Researcher: The target is nucleoid-associated protein CFH44_00149, from Pseudomonadota, and the binder is a nanobody.
Target sequence: MVGMGDMMGMMKKAKQMQKDMEKMQKDLEKVEMSSTIADMVTVTVSGKGDMKALKIEDSAMADKETLEDMILAAFNDAKDKANAHTEAEMKKITGGINIPGF
Starting nanobody sequence: EVQLVESGGGQVETGGSLRLSCQASGSIDSLKFAAWFRQRPGKEREFVATILVLVGSLTYGSSVKGRFTISRDNAKSTVYLQMNSLKPEDTAVYYCYAAFPGSDSWGQGTQVTVSS

Computed backbone of the complex, before any changes:
């Protein structure tokens, strides 16, 4: 008798957590994070970290190697923003429990 | 929010040397990217030198390669530009730029004048 309601409650929470995580992963494709370096290069990534856009101002085109550096810097910063967003959303679903692989 | 202040500019003769300093108001331990730019009279702002921290690479504009060296000193929260073998064509306002996680800053610029 004691624990029957607790068992059913835990199963319901586990199923809801699974649904929330599935929705989160689907929603991450729609989230966009952008970073701009030197007012010249802007990279936009999805919540999953995929590069969705690269915008280069004409002023950035004068030096190939420097342009490459700015692209790398912008992408890595945008990816860090996306990772931070994903971590925050995961904590809301799990109540702060780390789940490897997410 | 990190403030950048350039110093070390001034007048120097052709063939001379100057060292520019870019002092940050806070730690640069989290620095992602730093660069020096310059704006020559009547010209667009152009690249001079960059630090890409993740890779540990330094990159130089073709007109300054071999003469200029970018560096940093985290203990002093400062980015440097050592300028050797200066030419009149190097006369410009030099600007420091730095990018940190989620933020970036430009300095106010420092004038360098190279006389014949």
């Amino acid at each position: 008798m004691v624990g029957m309601g607790d068992m059913m409650g835990m199963m319901k929470k586990a199923k809801q957590m699974q649904k929330d995580m599935e929705k989160m992963q689907k929603d991450l494709e729609k989230v966009e994070m952008s970073s701009t370096i030197a007012d010249m290069v802007t990279v936009t990534v999805s919540g999953k970290g995929d590069m969705k856009a690269l915008k280069i101002e004409d002023s950035a085109m004068a030096d190939k190697e420097t342009l490459e550096d700015m692209i790398l810097a912008a992408f890595n910063d945008a990816k860090d923003k996306a990772n931070a967003h994903t971590e925050a959303e995961m904590k809301k679903i799990t109540g702060g429990i780390n789940i490897p692989g997410f | 929010e990190v403030q950048l202040v350039e110093s070390g500019g001034g007048q120097v003769e052709t063939g001379g040397s100057l060292r520019l300093s870019c002092q940050a108001s806070g730690s640069i331990d989290s620095l992602k990217f730093a660069a020096w730019f310059r704006q020559r009279p009547g010209k667009e702002r152009e690249f001079v030198a960059t630090i890409l921290v993740l890779v540990g690479s330094l990159t130089y504009g073709s007109s300054v390669k071999g003469r200029f060296t970018i560096s940093r000193d985290n203990a002093k929260s400062t980015v440097y530009l050592q300028m050797n073998s200066l030419k009149p064509e190097d006369t410009a306002v030099y600007y420091c730029y730095a990018a940190f996680p989620g933020s970036d800053s430009w300095g106010q610029g420092t004038q360098v004048t190279v006389s014949s």
The structures, and the effect of every sequence change on binding, are inferred by computer modelling; none of it is measured. K32 sits in CDR1 of the nanobody. Does K32L leave binding intact?

Modeller: No, it is predicted to impair binding severely, so the starting design remains the working design. K32 lies against the target's D77 and forms salt bridges with the target's D77 and D80. With L32 the model finds no dependable placement for the nanobody, so there are no new contacts to read. A likely reason is charge: leucine cannot pair with two acids.

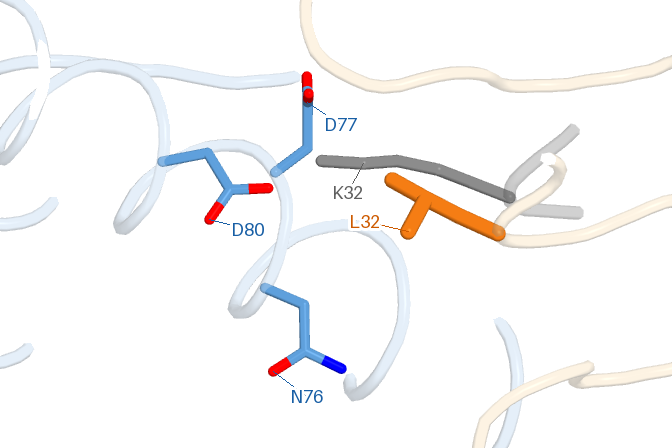
K32L in close-up, with the old side chain in gray, the new one in orange and the target's N76, D77 and D80 in blue. Here and below, any dashes link polar atoms that lie close in one sampled model; a bond that most other predictions lack is treated as absent in the text.

Researcher: Suppose T59I in CDR2 and A99G in CDR3 were present together. Would this binder become a poorer binder of the target?

Modeller: No, it is predicted to be about as good as before, and the working design stays unchanged. T59 packs against the target's E65 and hydrogen-bonds to its D69. I59 instead rests on the target's T66 and M70, within a different overall pose. A99 only grazes the target's I37, and G99 has no lasting contact. Perhaps the greasy contacts of isoleucine make up for the lost polar ones, but the changed pose makes that hard to judge.

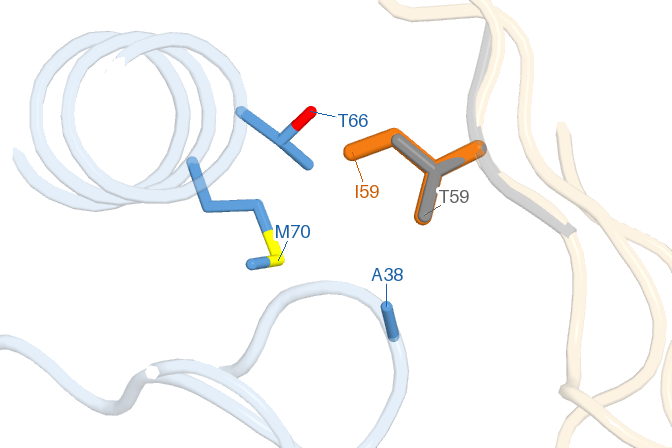
T59I in close-up, with the old binder laid onto the new pose and the target's A38, T66 and M70 drawn.

Researcher: The next variant has three replacements: L52M in CDR2, and Y97H and D104L in CDR3. So if I introduce them, does binding go down?

Modeller: Yes, it is predicted to drop a long way, and the working design stays as it is. L52 nestles against the target's D69, L72 and A73. Y97 covers the target's I37 and A38, and its side chain hydrogen-bonds to the backbone of A38. D104 makes only light contact with the target's T36 and A38. The model cannot place the variant reliably, so the contacts don't say which replacement does the damage.

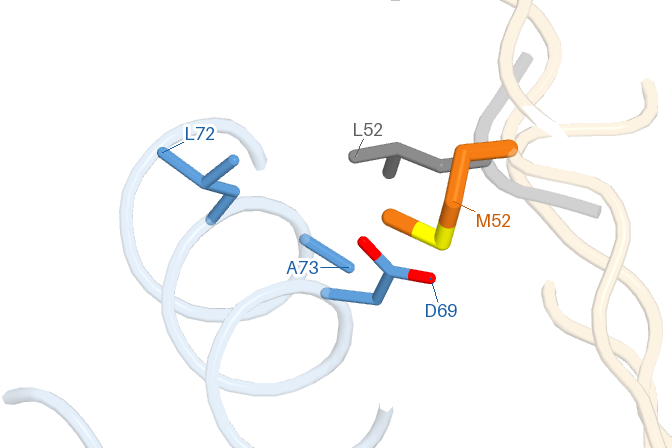
L52M in close-up, with the variant laid onto the earlier design's pose and the target's D69, L72 and A73 drawn.

Researcher: Does the variant with F33L in CDR1 and L52V in CDR2 show enhanced affinity over the working design?

Modeller: No, its predicted affinity is much diminished, and the working design is kept. F33 packs against the target's I37, D69, M70 and A73, next to the patch that L52 covers. Both replacements are smaller, so the likely problem is lost greasy surface. Again there is no trustworthy pose, and the two effects can't be separated.

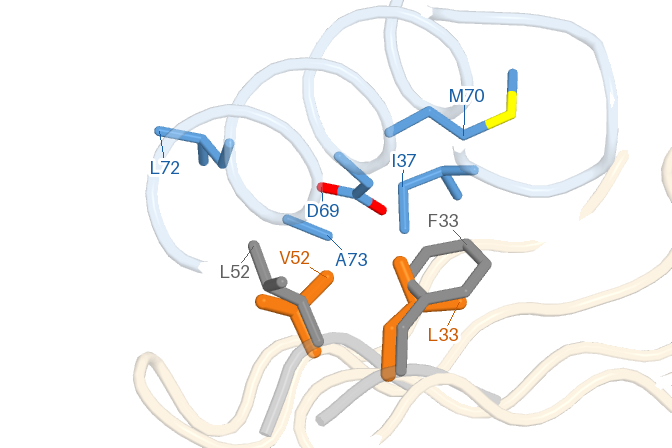
F33L and L52V in close-up, with the target's I37, D69, M70, L72 and A73 drawn.

Researcher: S57 is in CDR2. Does S57R leave binding intact?

Modeller: Yes, and it is predicted to improve it, so R57 is carried forward into the working design. S57 only brushes the target's D69, whereas R57 forms a salt bridge with it. Opposite charges plausibly explain the gain, which comes even though L54 of the nanobody no longer packs on the target's N76. As the only replacement here, S57R earns the credit.

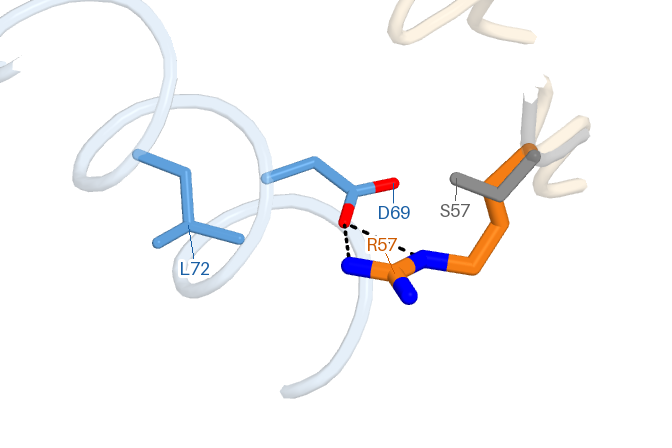
S57R in close-up, with the target's D69 and L72 drawn.

Researcher: Suppose K32R, Y97R and A99G were present. Would this binder become a poorer binder of the target?

Modeller: Yes, a much poorer one by prediction, so none of the three is kept. R32 still packs on and pairs with the target's D77, and its side chain hydrogen-bonds to the backbone of T36, but the salt bridge to D80 is gone. R97 gains a salt bridge with the target's D39 while losing Y97's contacts with I37 and A38. G99 gives up a slight contact with I37. The pose also shifts, pulling F33 away from the target's D69, M70 and A73. Losing that greasy packing may outweigh the new charge pairs, though no single replacement can be blamed.

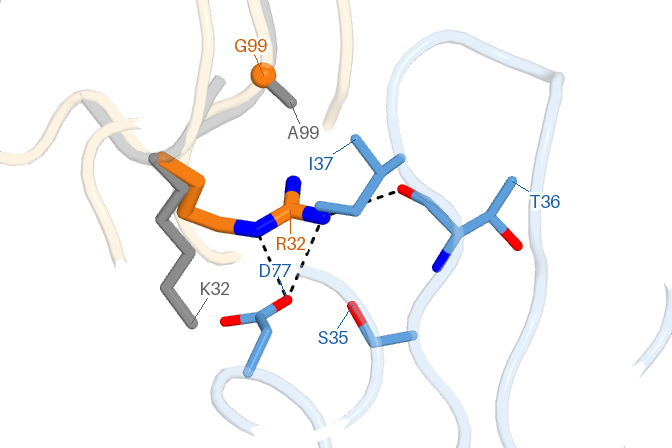
K32R and A99G in close-up, with the old binder laid onto the new pose and the target's S35, T36, I37 and D77 drawn.

Researcher: Now two CDR3 replacements, A99H and P101S. So if I introduce them, does binding go down?

Modeller: No, it is predicted to go up, and both replacements join the working design. A99 barely reaches the target's I37. H99 packs on I37 and D77, and its side chain hydrogen-bonds to D77 and to the backbone of T36. Position 101 touches D77 only lightly, before and after. The new contacts therefore point to histidine, which is both polar and aromatic, but P101S is not tested separately.

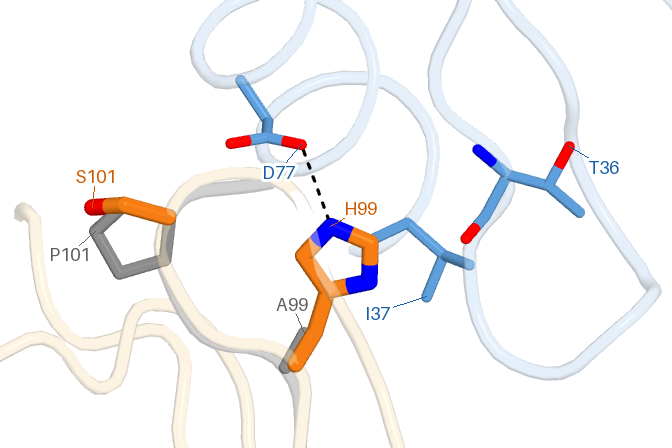
A99H and P101S in close-up, with the target's T36, I37 and D77 drawn.

Researcher: Does the Y97L and G102M variant, again in CDR3, show enhanced affinity over the working design?

Modeller: No, it is predicted to be greatly diminished, and the working design stands. L97 still packs on the target's A38 but loses I37 and the hydrogen bond to A38's backbone. G102 hydrogen-bonds to the target's D77 through its own backbone; M102 loses that and merely grazes K81. D104 gains a hydrogen bond to the backbone of A38, while W106 loses its bond to D39. Leucine has no polar group to replace tyrosine's hydroxyl, which may be part of the cost, but G102M could contribute too.

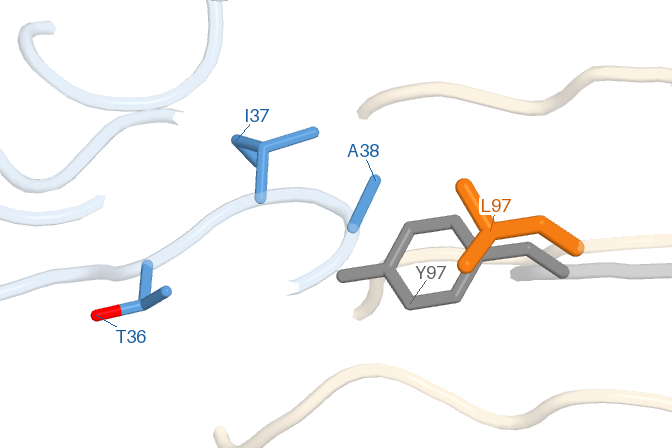
Y97L in close-up, with the target's T36, I37 and A38 drawn.

Researcher: Then take position 97 alone. Does Y97K leave binding intact?

Modeller: No, it is predicted to impair binding badly, and Y97 stays. The tyrosine's packing on the target's I37 and A38, and its bond to A38's backbone, have no readable successor, because K97 leaves the model without a dependable pose. Lysine has no aromatic ring to lay over that greasy patch, which is a reasonable explanation. With nothing else changed, the loss belongs to this replacement.

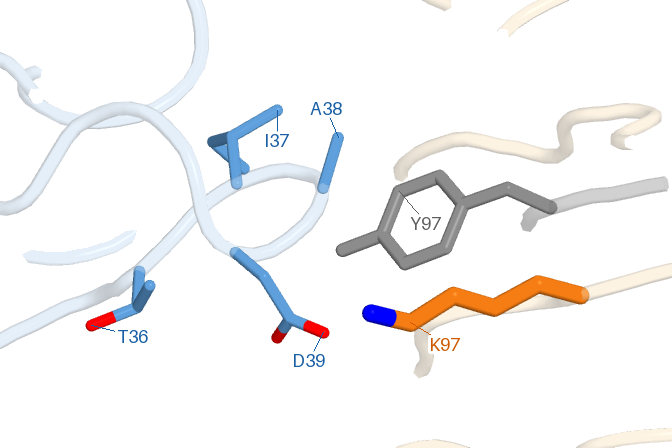
Y97K in close-up, with the target's T36, I37, A38 and D39 drawn.

Researcher: Suppose F100Y and S101K were present in CDR3. Would this binder become a poorer binder of the target?

Modeller: Yes, a poorer one by prediction, so the working design is unchanged. F100 and Y100 both touch the target's D77 only lightly. S101 does the same, and K101 grazes D77 and D80. Meanwhile, K32 loses its salt bridge with D77. A second lysine may compete with K32 for the same acids, though the pair of replacements leaves this unproven.

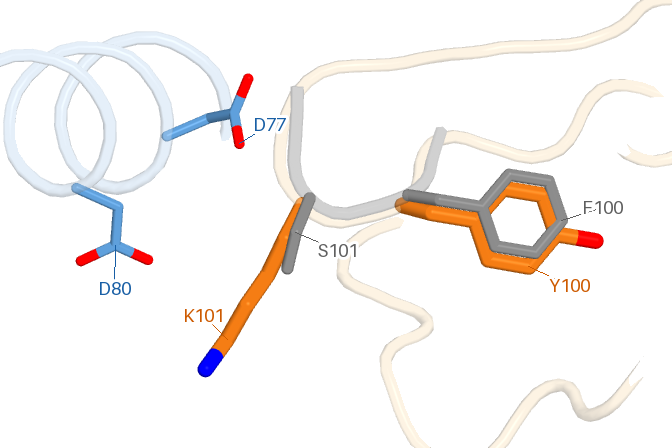
S101K and F100Y in close-up, with the target's D77 and D80 drawn.

Researcher: L52F, Y97S and F100G come next, one in CDR2 and two in CDR3. So if I introduce them, does binding go down?

Modeller: Yes, it is predicted to drop, and the working design is retained. F52 packs on the same target residues as L52: D69, L72 and A73. S97 only skims A38, and G100 touches D77 as faintly as F100 does. S101 gains a hydrogen bond to D77 through its backbone, but K32 loses its salt bridge there and T59 loses its contacts with E65 and D69. Serine is too small to cover what tyrosine covers, a likely part of the loss, though the three changes remain entangled.

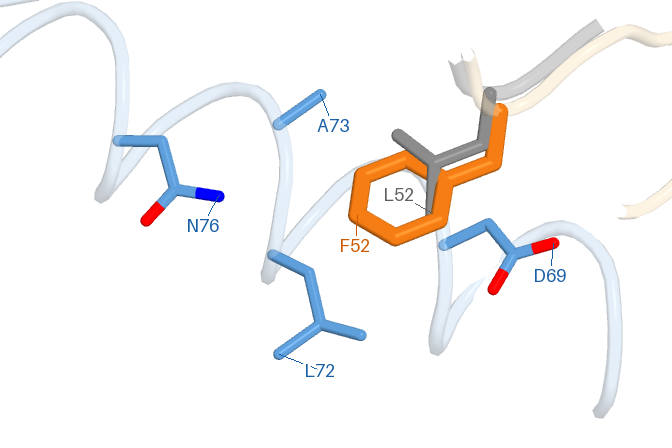
L52F in close-up, with the target's D69, L72, A73 and N76 drawn.

Researcher: Does the variant with I28T in CDR1, L52I in CDR2 and H99V in CDR3 show enhanced affinity over the working design?

Modeller: No, its predicted affinity is far lower, and the working design holds. Position 28 has no steady contact with the target either way. I52 keeps D69 and L72 but loses A73. V99 keeps only I37, giving up D77 and both hydrogen bonds. T50 gains a bond to D69, while K32 and F33 lose some packing, on D77 and M70 respectively. Valine cannot hydrogen-bond through its side chain as histidine does, a probable but not isolated cause.

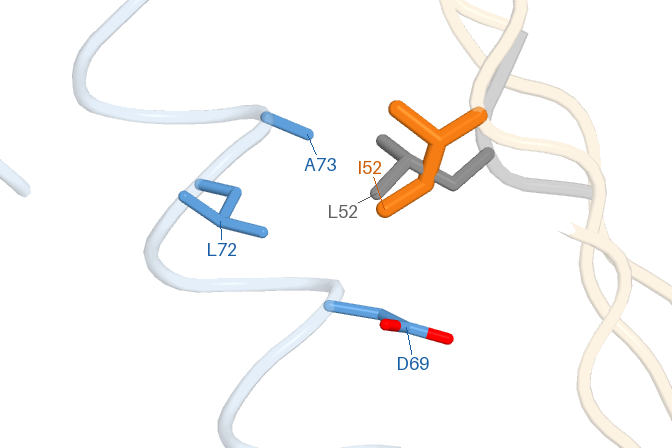
L52I in close-up, with the target's D69, L72 and A73 drawn.

Researcher: Does L52V together with H99L leave binding intact?

Modeller: No, it is predicted to impair binding, and neither replacement is adopted. V52 touches only D69 of the three target residues that L52 packs on. L99 still packs on I37 and D77 but makes no hydrogen bonds. T50 again gains a bond to D69, and W106 loses one to D39. Less greasy surface at 52 and less polarity at 99 both plausibly hurt, in unknown shares.

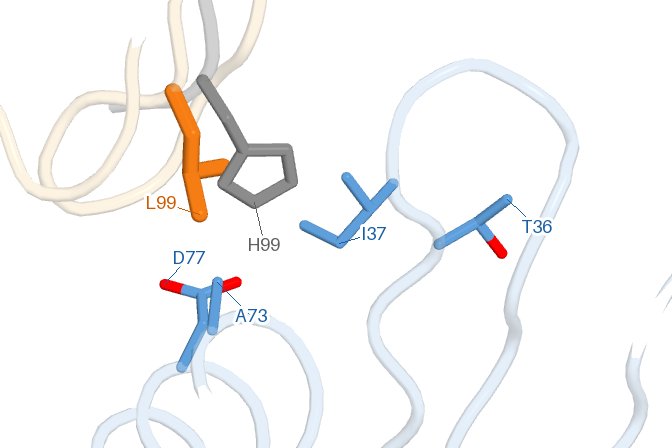
H99L in close-up, with the target's T36, I37, A73 and D77 drawn.

Researcher: Suppose F33Y and R57K were present. Would this binder become a poorer binder of the target?

Modeller: No, about as good as before by prediction, so the working design stays put. Y33 packs on the target's I37, M70 and A73, just as F33 does. K57 keeps the salt bridge with D69 and adds one with E65. Each replacement preserves the character of its position, aromatic at 33 and positive at 57, which fits the unchanged result.

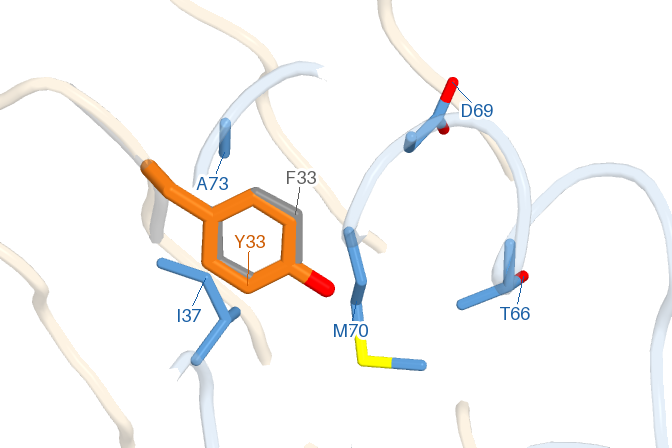
F33Y in close-up, with the target's I37, T66, D69, M70 and A73 drawn.

Researcher: Next, L52V and L58T in CDR2 with H99F in CDR3. So if I introduce them, does binding go down?

Modeller: Yes, it is predicted to fall sharply, and the working design is kept. V52 once more holds only D69, and position 58 has no steady target contact before or after. F99 packs on I37 and D77 but loses histidine's hydrogen bonds. F37 also lets go of A38, and W106 of D39, while T50 gains a bond to D69. An aromatic ring at 99 without polarity seems not to be enough, though L52V clouds that reading.

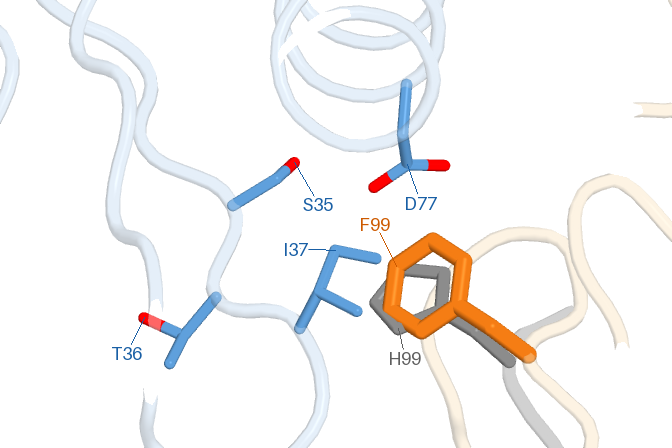
H99F in close-up, with the target's S35, T36, I37 and D77 drawn.

Researcher: Does the F33W variant show enhanced affinity over the working design?

Modeller: No, it is predicted to be comparable, and F33 stays. W33 packs on the same I37, M70 and A73. Around it, T59 swaps its hydrogen bond from D69 to T66, H99 gains one to S35, and K32 and W106 lose their links to D77 and D39. Another large aromatic ring apparently does the same job.

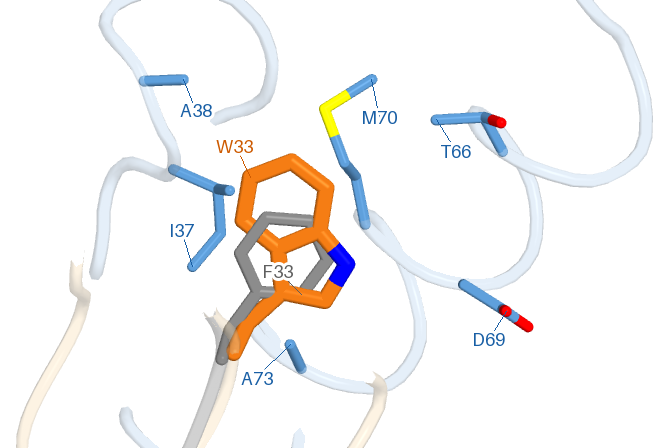
F33W in close-up, with the target's I37, A38, T66, D69, M70 and A73 drawn.

Researcher: Three CDR2 replacements now: T50H, L54H and T59W. Do they leave binding intact?

Modeller: Yes, and they are predicted to improve it, so all three enter the working design. T50 only brushes T66 and D69; H50 packs on both and hydrogen-bonds to D69. W59 packs on D63 and E65 and hydrogen-bonds to each, replacing T59's contacts with E65 and D69. Position 54 grazes N76 either way. F47 gains packing on A62, while K32 loses its salt bridge with D77. Larger side chains that can also hydrogen-bond probably help at 50 and 59, but the trio is not separated.

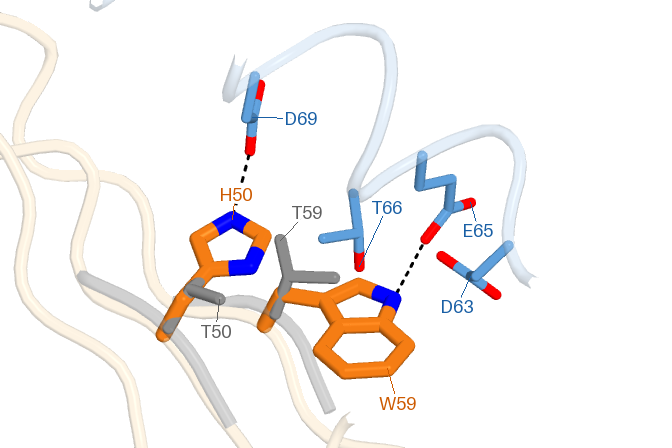
T59W and T50H in close-up, with the target's D63, E65, T66 and D69 drawn.

Researcher: Suppose F33L, H99R and D104Y were present. Would this binder become a poorer binder of the target?

Modeller: Yes, a far poorer one by prediction, so the working design is unchanged. F33 packs on I37, D69, M70 and A73, H99 holds T36, I37 and D77, and D104 lightly touches T36 and A38. The variant has no reliable pose to compare. Leucine lacks the ring that F33 supplies, a possible factor, but the contacts can't assign blame among the three.

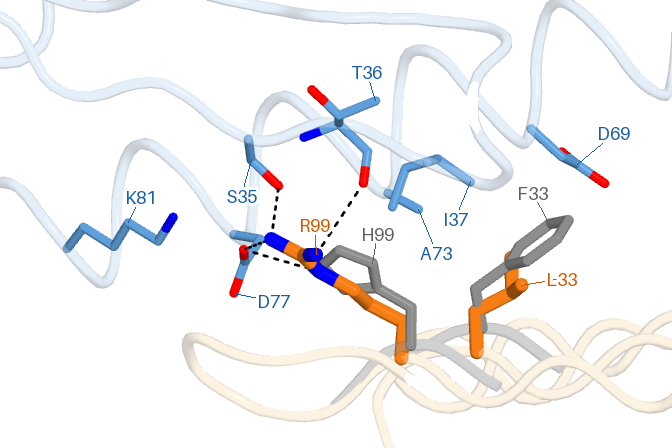
H99R and F33L in close-up, with the target's S35, T36, I37, D69, A73, D77 and K81 drawn.

Researcher: Which design comes out best overall?

Modeller: The working design as it now stands, with T50H, L54H, S57R, T59W, A99H and P101S. It is predicted to bind far better than the starting nanobody.
Final nanobody sequence: EVQLVESGGGQVETGGSLRLSCQASGSIDSLKFAAWFRQRPGKEREFVAHILVHVGRLWYGSSVKGRFTISRDNAKSTVYLQMNSLKPEDTAVYYCYAHFSGSDSWGQGTQVTVSS

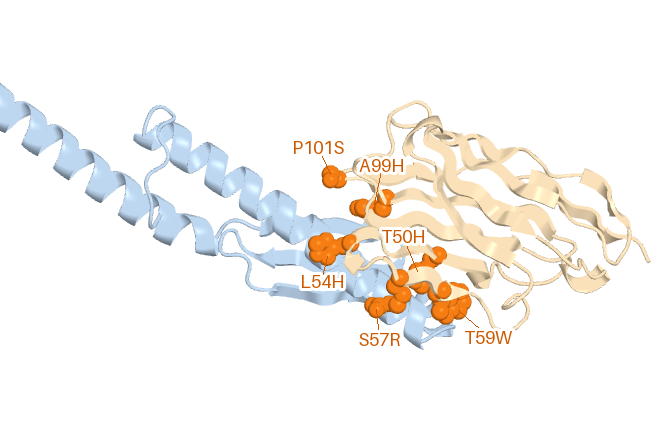
The whole final complex, with the target in pale blue, the nanobody in pale orange and the side chains that differ from the start as orange spheres.

Researcher: What does this target want from a binder?

Modeller: The predictions favor a binder that covers a greasy patch and answers the acids around it. At 97, keep tyrosine over the target's I37 and A38: lysine alone is ruinous, and every other replacement there sits in a weaker variant. At 33, use a large aromatic; tryptophan holds level alone and tyrosine does so beside R57K, while leucine appears only in much weaker combinations. At 52, leucine suits D69, L72 and A73. Methionine, valine, isoleucine and phenylalanine all appear in losing company, so caution is sensible, though none is tested alone.

For the acids, a positive side chain at 57 reaches D69: arginine clearly helps, and lysine seems to serve. Lysine at 32 faces D77 and D80; losing its charge is costly, and arginine there is tried only alongside other changes. At 99, histidine combines packing on I37 and D77 with hydrogen bonds, and the greasy or charged substitutes all come in weaker variants. Histidine at 50 and tryptophan at 59 look favorable for D69, D63 and E65, but as part of a trio. Avoid shrinking or charging the greasy contacts, and be wary of adding a lysine at 101 or replacing G102, whose backbone bonds to D77.